The target was the transcriptional activator HlyU from an unclassified Marinobacterium.

Target sequence: MIEFIKKLLRSDPVEEPVASEFEYKGFKVSVKPRKVDGGYGVGGMISKEIDGQWLEQPFIRADSMASKEICVEVTMNKAKMTIDQMGDALFSKSGHR

Starting binder: SYAERLVRYMEEFLEELINRYLPDEDVNVEDVKRAVREEFARLVRERGRDDLDFIAFLVLERVLRRFFRGFSRREILYLILEFFERLERRQ

In silico complex, binder last:
Amino acid sequence: MIEFIKKLLRSDPVEEPVASEFEYKGFKVSVKPRKVDGGYGVGGMISKEIDGQWLEQPFIRADSMASKEICVEVTMNKAKMTIDQMGDALFSKSGHR
Amino acid sequence: SYAERLVRYMEEFLEELINRYLPDEDVNVEDVKRAVREEFARLVRERGRDDLDFIAFLVLERVLRRFFRGFSRREILYLILEFFERLERRQ
Repeated sequence: MIEFIKKLLRSDPVEEPVASEFEYKGFKVSVKPRKVDGGYGVGGMISKEIDGQWLEQPFIRADSMASKEICVEVTMNKAKMTIDQMGDALFSKSGHR
Repeated sequence: SYAERLVRYMEEFLEELINRYLPDEDVNVEDVKRAVREEFARLVRERGRDDLDFIAFLVLERVLRRFFRGFSRREILYLILEFFERLERRQ
């Protein structure tokens, strides 16, 4: 299943433009406002190169607002807060054992 | 059985996603769990039990589309990928 889903992700190209991109404490953050009913939802991608591997974690929240510009600002702030709280553990959050 | 564990894992995973992404939304966790059970049972009847992992993929795709309406297809696929990565680690 894992390789099947990865193949679907490669063959389904993303057309949503990155509204903002920045680096924070060694993490790369791509802000991608989500089109939602009545506005824009908080969303993007957090990534970092660790030990020669490029790791990625979708950053998605339920928060929404009418202004795209405000959505970008809120996404940036929440992404920074998540990085401050979790650091590298944000890539292994689902790997608890 | 594997089928029973798989349904339980999907229910637990979706509850976690609701709490993570929809904490302020009016989404009933029990409605989501019922949808998982109903779709899984329906697909097993239609397709048989030869590929339960693919059935789980179809169940998650449909349930996520129904209850996580603000999410794109790409976002839904990333969430399903997370489920199967976690499932692999449990084995």

Every structure and binding outcome here was predicted by computation, and none was measured.

## Mutant 1: E88M and R89L

In the binder's fourth helix, E88 packed against target I2 and R89 hydrogen-bonded to target S94. Edited this way, the binder was predicted to bind about as strongly as the starting design, which remained the running best. M88 still reached I2, while L89 had no steady contact, suggesting that the S94 bond contributed little.

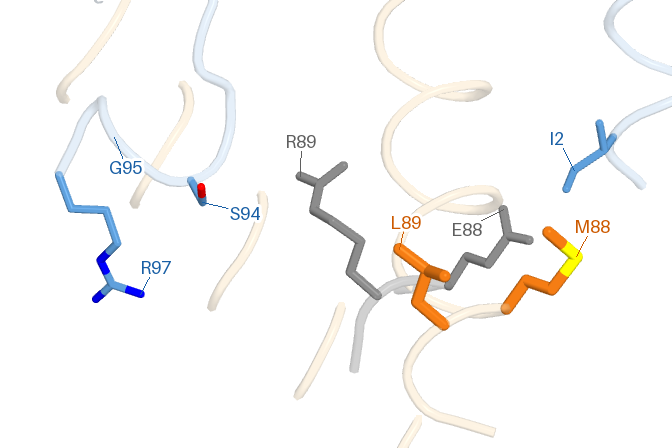
E88M and R89L with target I2, S94, G95 and R97; close-ups show old side chains in gray, new ones in orange and target residues in blue. These views use one predicted model apiece and draw its polar contacts as dashes; the description keeps to bonds found in a majority of the models.

## Mutant 2: E82Q and R90E

On the same helix, E82 only grazed target S94, and R90 grazed target R97. With these edits, modelling suggested binding much as before, so neither was kept. Q82 brushed target H96 and E90 had no steady partner. Both positions were probably too peripheral for charge to matter much.

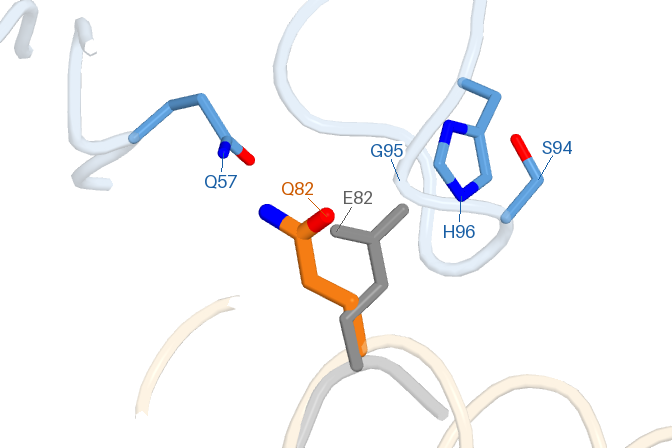
E82Q with target Q57, S94, G95 and H96.

## Mutant 3: R89Q and R90H

These edits replaced both arginines near the binder's C terminus, which met target S94 and R97. The predicted interface was likely on a par with the running best, which stayed. Neither new residue held a steady contact, further evidence that this end of the helix was dispensable for binding.

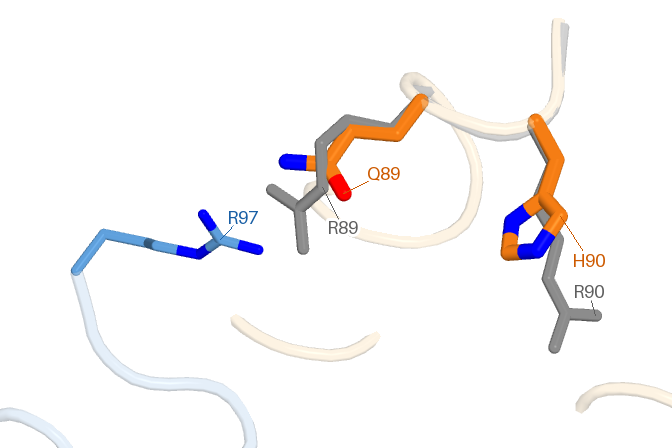
R89Q and R90H near target R97, with the old binder laid onto the new pose.

## Mutant 4: D53E and R74N

D53, in the third helix, packed on target M1. R74, early in the fourth, packed on target L9 and hydrogen-bonded to the backbone of target L9 and D12. The mutant was predicted to bind about as strongly and was not kept. The pose shifted, E53 only skimmed M1, and N74 retained just the L9 packing. The contacts did not explain why losing those bonds cost so little.

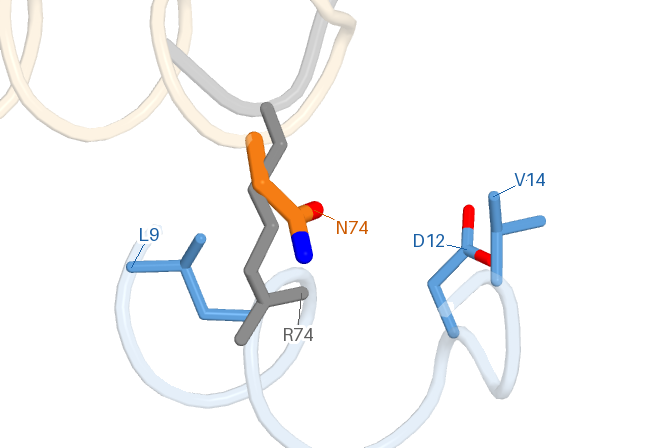
R74N with target L9, D12 and V14.

## Mutant 5: E25D and Y78R

E25, in the loop after the first helix, brushed target A62, while Y78 in the fourth helix packed on target L9, M45 and P58. With both edits, expected binding was about unchanged, and the running best stood. D25 sat near the like-charged target D63, and R78 packed only on L9. Arginine's long carbon stem may have partly stood in for the ring.

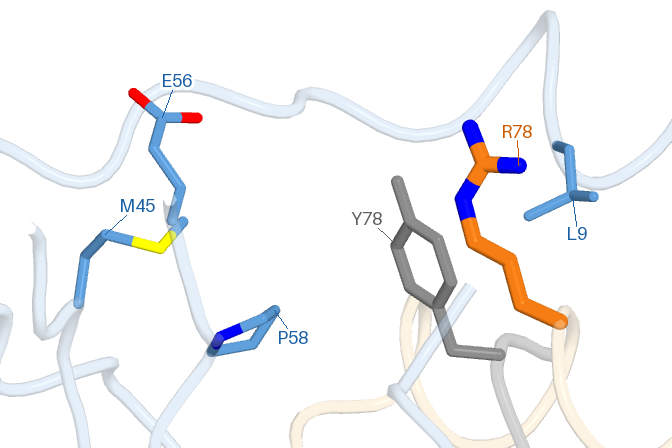
Y78R with target L9, M45, E56 and P58.

## Mutant 6: R89K and R90E

The arginines by target S94 and R97 were replaced again, this time retaining a positive charge at 89. The modelled interface was likely equal to the running best, so nothing was carried forward. Neither K89 nor E90 made a steady contact. Leucine, glutamine and lysine had now all been tolerated at 89.

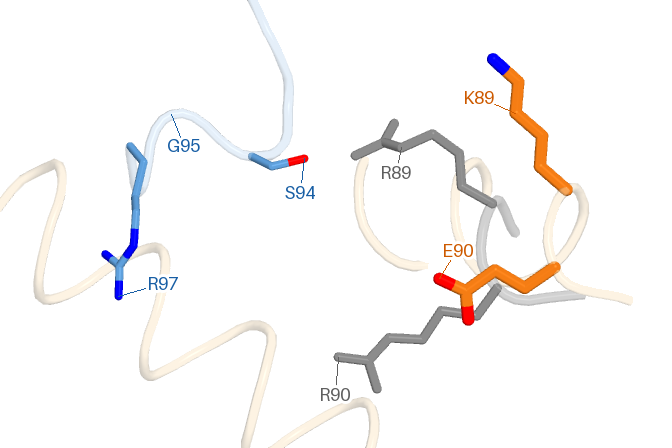
R89K and R90E with target S94, G95 and R97.

## Mutant 7: D53E, E75V, Y78A and L81M

D53 packed on target M1, E75 on target I60, Y78 on target L9, M45 and P58, and L81 on target I2, I5 and K6. So edited, the binder was predicted to bind less strongly and was dropped. It had no reliable pose from which to read contacts. Shrinking Y78 while reshaping L81 may have spoiled the hydrophobic fit, but no single edit could be blamed.

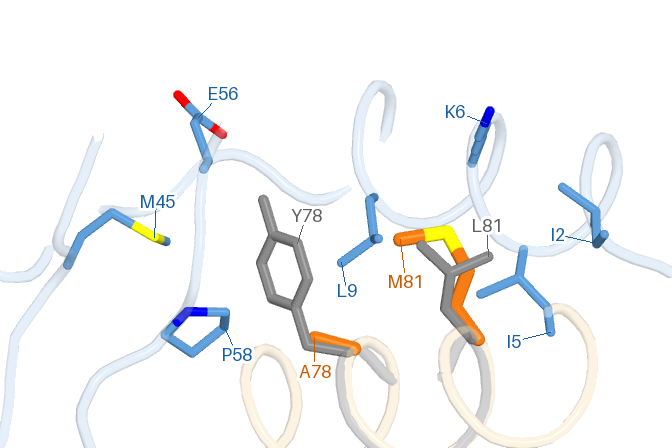
L81M and Y78A with target I2, I5, K6, L9, M45, E56 and P58, the mutant laid onto the earlier design's pose.

## Mutant 8: L22I and P23L

In the loop after the first helix, L22 lightly touched target A62 and P23 had no steady contact. With this pair, the binder was expected to bind more avidly, and it became the running best.

The pose shifted. I22 packed on target Q57, F59 and K93 and made backbone-to-backbone hydrogen bonds with target P58 and I60, while L23 grazed target I60 and R61. Binder D24 also paired with the I60 backbone, and binder R20 gained a backbone hydrogen bond to Q57. The loop had apparently joined the edge of a target strand. Isoleucine favors an extended backbone, and removing proline frees an amide and relaxes the chain, so either edit or both may have helped.

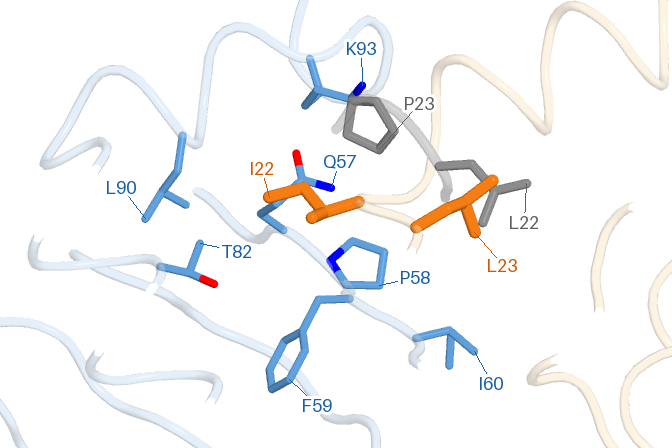
L22I and P23L with target Q57, P58, F59, I60, T82, L90 and K93, the old binder laid onto the new pose.

## Mutant 9: D53F and R69M

D53 packed on target M1, and R69, in the loop before the fourth helix, grazed target A62. The predicted interface was likely worse than the running best, and the edits were discarded. F53 only brushed M1, and M69 lightly touched target V36, A62, D63 and S64. Binder I22 lost its F59 packing and its backbone bonds to target P58 and I60, which probably outweighed a new salt bridge from binder D26 to target R61.

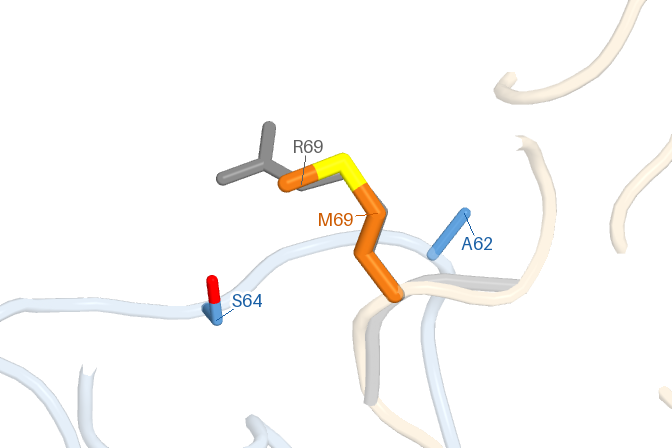
R69M with target A62 and S64, the old binder laid onto the new pose.

## Mutant 10: R20V and E85D

R20, ending the first helix, made backbone hydrogen bonds to target Q57 and S94, and E85 packed on target I2. The mutant was predicted to bind far less strongly and was dropped. No dependable pose emerged. Valine and aspartate are both shorter and poorer helix formers than the residues they replaced, so lost reach or local structure could have been responsible.

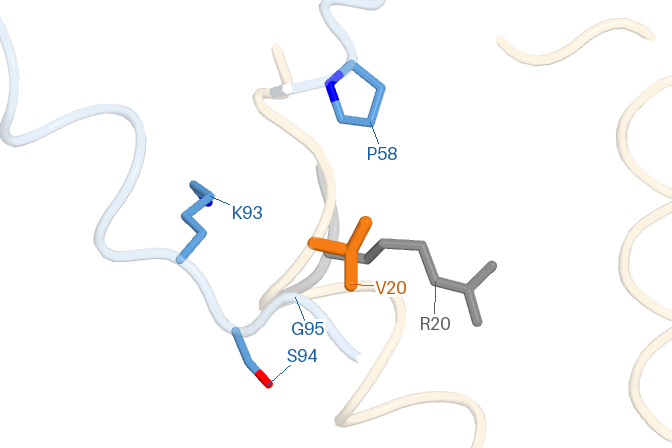
R20V with target P58, K93, S94 and G95.

## Mutant 11: D53S and R74E

D53 lay against target M1, while R74 packed on target L9 and V14 and bonded to the backbone of target L9 and D12. With these edits, modelling pointed to less avid binding, so the running best stood. S53 still packed on M1, but E74 merely grazed target L9 and P13, and binder D24 lost its backbone pairing with target I60. Since asparagine had been tolerated at 74 earlier, a negative charge near the target's acidic D12 was a plausible culprit.

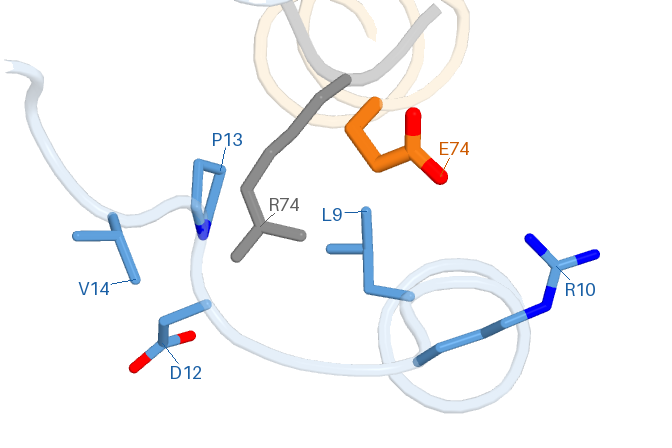
R74E with target L9, R10, D12, P13 and V14.

## Mutant 12: F67H and Y78R

F67, in the third helix, had no steady target contact, and Y78 by now packed only on target L9. The modelled interface was likely better than the running best, and both edits were carried forward. H67 made no steady contact and R78 still packed on L9, so the contacts left the gain unexplained. Arginine may have suited the nearby acidic target E16, although Y78R had brought no gain in mutant 5, in the earlier pose and with a different partner edit.

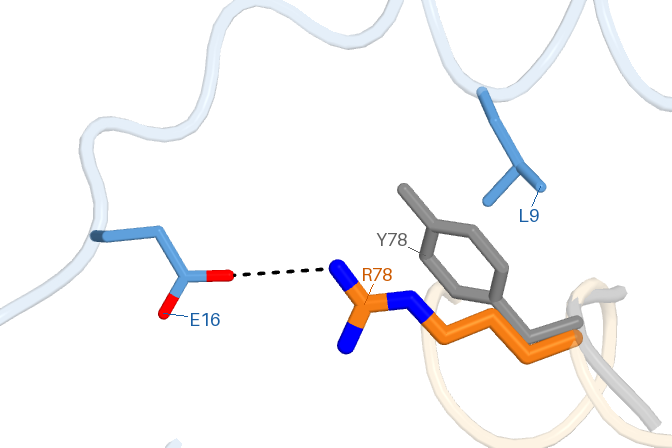
Y78R with target L9 and E16.

## Mutant 13: F84L and E85R

In the fourth helix, F84 packed on target M1 and I5, and E85 on target I2. Edited this way, the binder was predicted to bind less strongly and was set aside. L84 reached M1 and I2 but not I5, and R85 sat close to the positive target K6. Binder D53, F54 and F57 also lost packing on target M1, F4 and L8, respectively. A smaller side chain and charge repulsion may together have loosened the hold on the target's N-terminal helix.

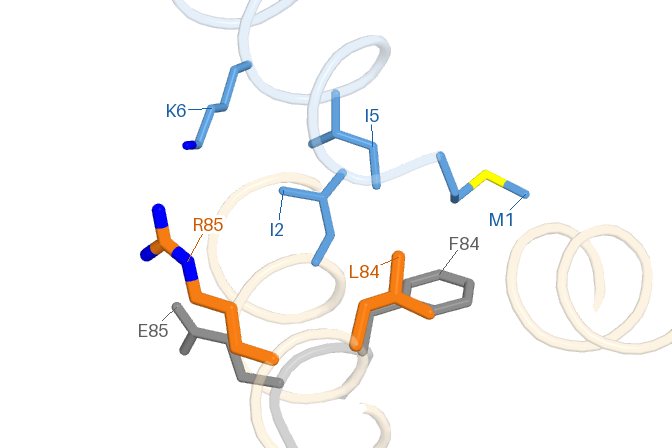
F84L and E85R with target M1, I2, I5 and K6.

## Mutant 14: R20Y and G70K

R20 made a backbone hydrogen bond to target Q57, and G70, in the loop before the fourth helix, made one to target R34. With this pair, expected binding fell sharply, and neither edit was kept. In a shifted pose, Y20 packed on target K93 and K70 on target A62. Both hydrogen bonds were gone, as were binder I22's contacts with target Q57, P58 and F59. Disrupted strand pairing was the likely cost, though either edit could have caused it.

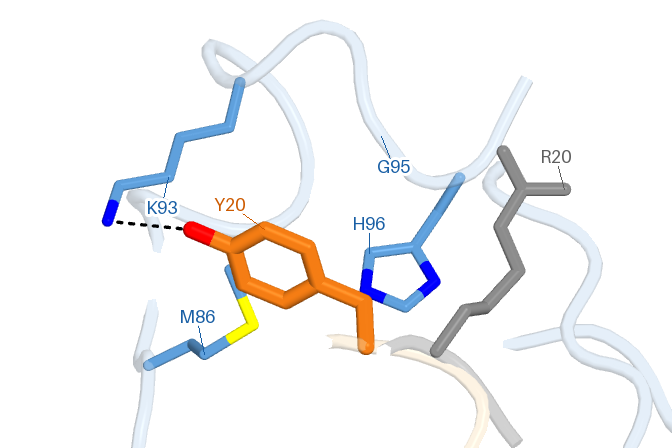
R20Y with target M86, K93, G95 and H96, the old binder laid onto the new pose.

## Mutant 15: L23I, E25F, F71M and F84E

Among the loop residues, L23 grazed target I60, F71 packed on it, and E25 had no steady contact. F84 covered target M1 and I5. The predicted interface was likely worse than the running best, which stayed. The new loop residues behaved much like the old, but E84 retained only M1, and binder I22 lost its backbone bond to target P58. Placing a charge on a hydrophobic patch was one likely cause.

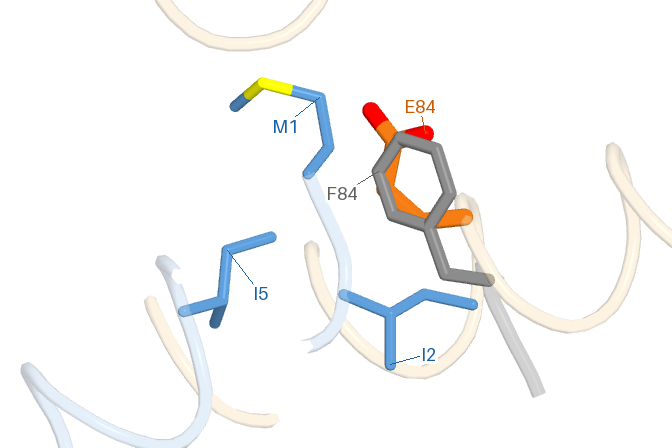
F84E with target M1, I2 and I5.

## Mutant 16: L23G, N28D, R74N and R78Y

L23 brushed target I60 and N28 had no steady contact. R74 and R78 both packed on target L9, and R74 also bonded to its backbone. The mutant was predicted to bind far less strongly and was discarded.

The pose moved, G23 and D28 had no steady contacts, N74 kept only the L9 packing, and Y78 just grazed L9. Binder R20 and I22 lost their hold on target Q57, and I22 its bond to target P58. A flexible glycine may have unsettled the paired loop, and losing both arginines may have added to the cost.

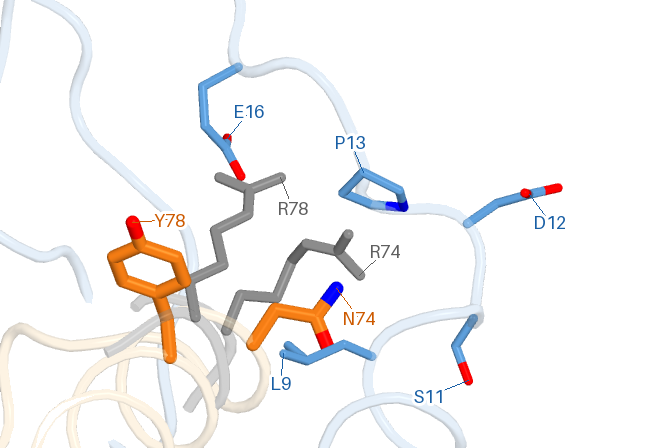
R74N and R78Y with target L9, S11, D12, P13 and E16.

## Mutant 17: I18P and R42E

I18, late in the first helix, made a backbone hydrogen bond to target K93, while R42 in the second helix had no steady contact. With these edits, the binder was expected to bind more avidly, and it became the running best. P18 only grazed K93, E42 stayed off the interface, and binder R74 gained packing on target E15. These small changes did not account for the gain, though proline might have reshaped the helix end leading into the paired loop.

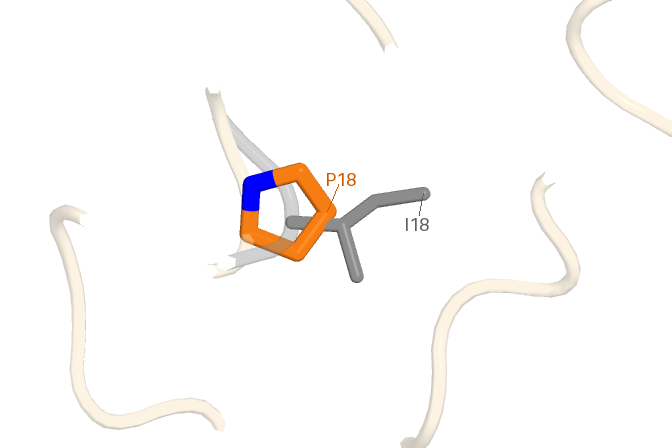
I18P, with no target residue close enough to be drawn.

## Mutant 18: L64M, H67F, F84Y and E85M

L64 and H67, in the third helix, had no steady target contacts. F84 packed on target M1 and I5, and E85 on target I2. The modelled interface was likely better than the running best, and all four edits were kept.

M64 and F67 stayed off the interface, Y84 retained M1 and I5, and M85 packed on I2. Tyrosine preserved the aromatic ring, and methionine plausibly suited the nonpolar I2 better than glutamate had, but no edit was isolated. Restoring F67 also suggested that histidine there was not essential.

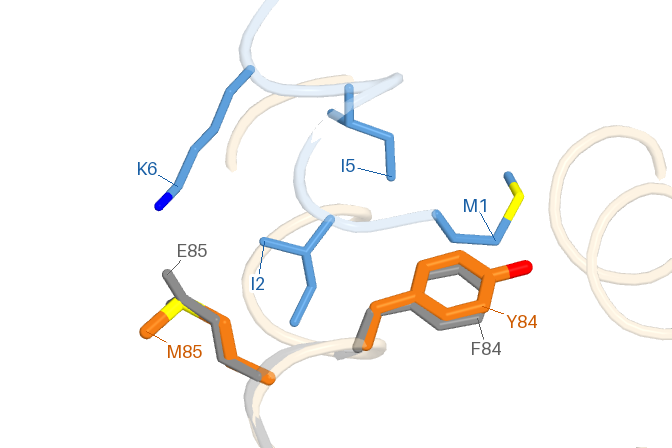
F84Y and E85M with target M1, I2, I5 and K6.

## What the predictions favored

Mutant 18 was the overall best, predicted to bind far better than the start. It carried I18P, L22I, P23L, R42E, L64M, Y78R, F84Y and E85M.

Final binder: SYAERLVRYMEEFLEELPNRYILDEDVNVEDVKRAVREEFAELVRERGRDDLDFIAFLVLERVMRRFFRGFSRREILRLILEFYMRLERRQ

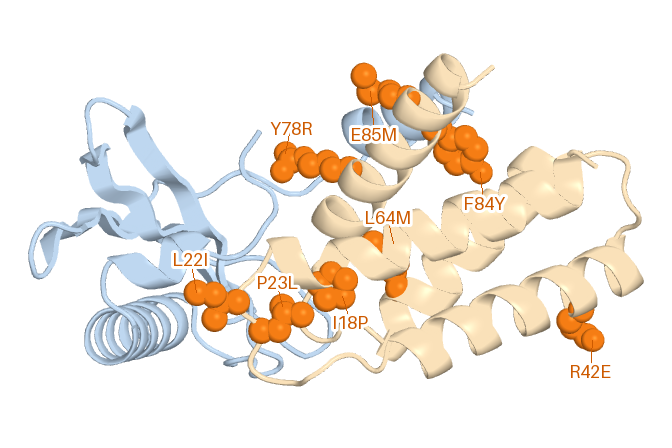
The whole final complex, with the target in pale blue, the binder in pale orange and side chains that differ from the start as orange spheres.

The predictions favored a hydrophobic face against the target's N-terminal helix. Binder F54, F57, L77, L81, Y84 and M85 together covered target M1, I2, F4, I5, L8 and L9. An aromatic ring at 84 and a nonpolar side chain at 85 fared best.

They also favored an extended binder loop along the target strand from Q57 to I60. I22 supplied packing and backbone pairing, with leucine replacing proline at 23, Y21 and F71 against target I60, and R20 bonded to target Q57. Both mutants that replaced R20 did far worse, although each carried a second edit.

Around these contacts, complementary charges were preferred. In the final model, binder R74 formed salt bridges with target D12 and E16, binder R78 with target E16, binder E75 with target R34, and binder D24 with target R61. Positions 82 and 88 to 90 tolerated the changes tried.

The edits to avoid, with the caveat that none was tested alone, were glycine at 23, lysine at 70, an acid at 74, alanine at 78, leucine or glutamate at 84, and aspartate or arginine at 85. More generally, the predictions disfavored changes that broke the backbone pairing at binder I22.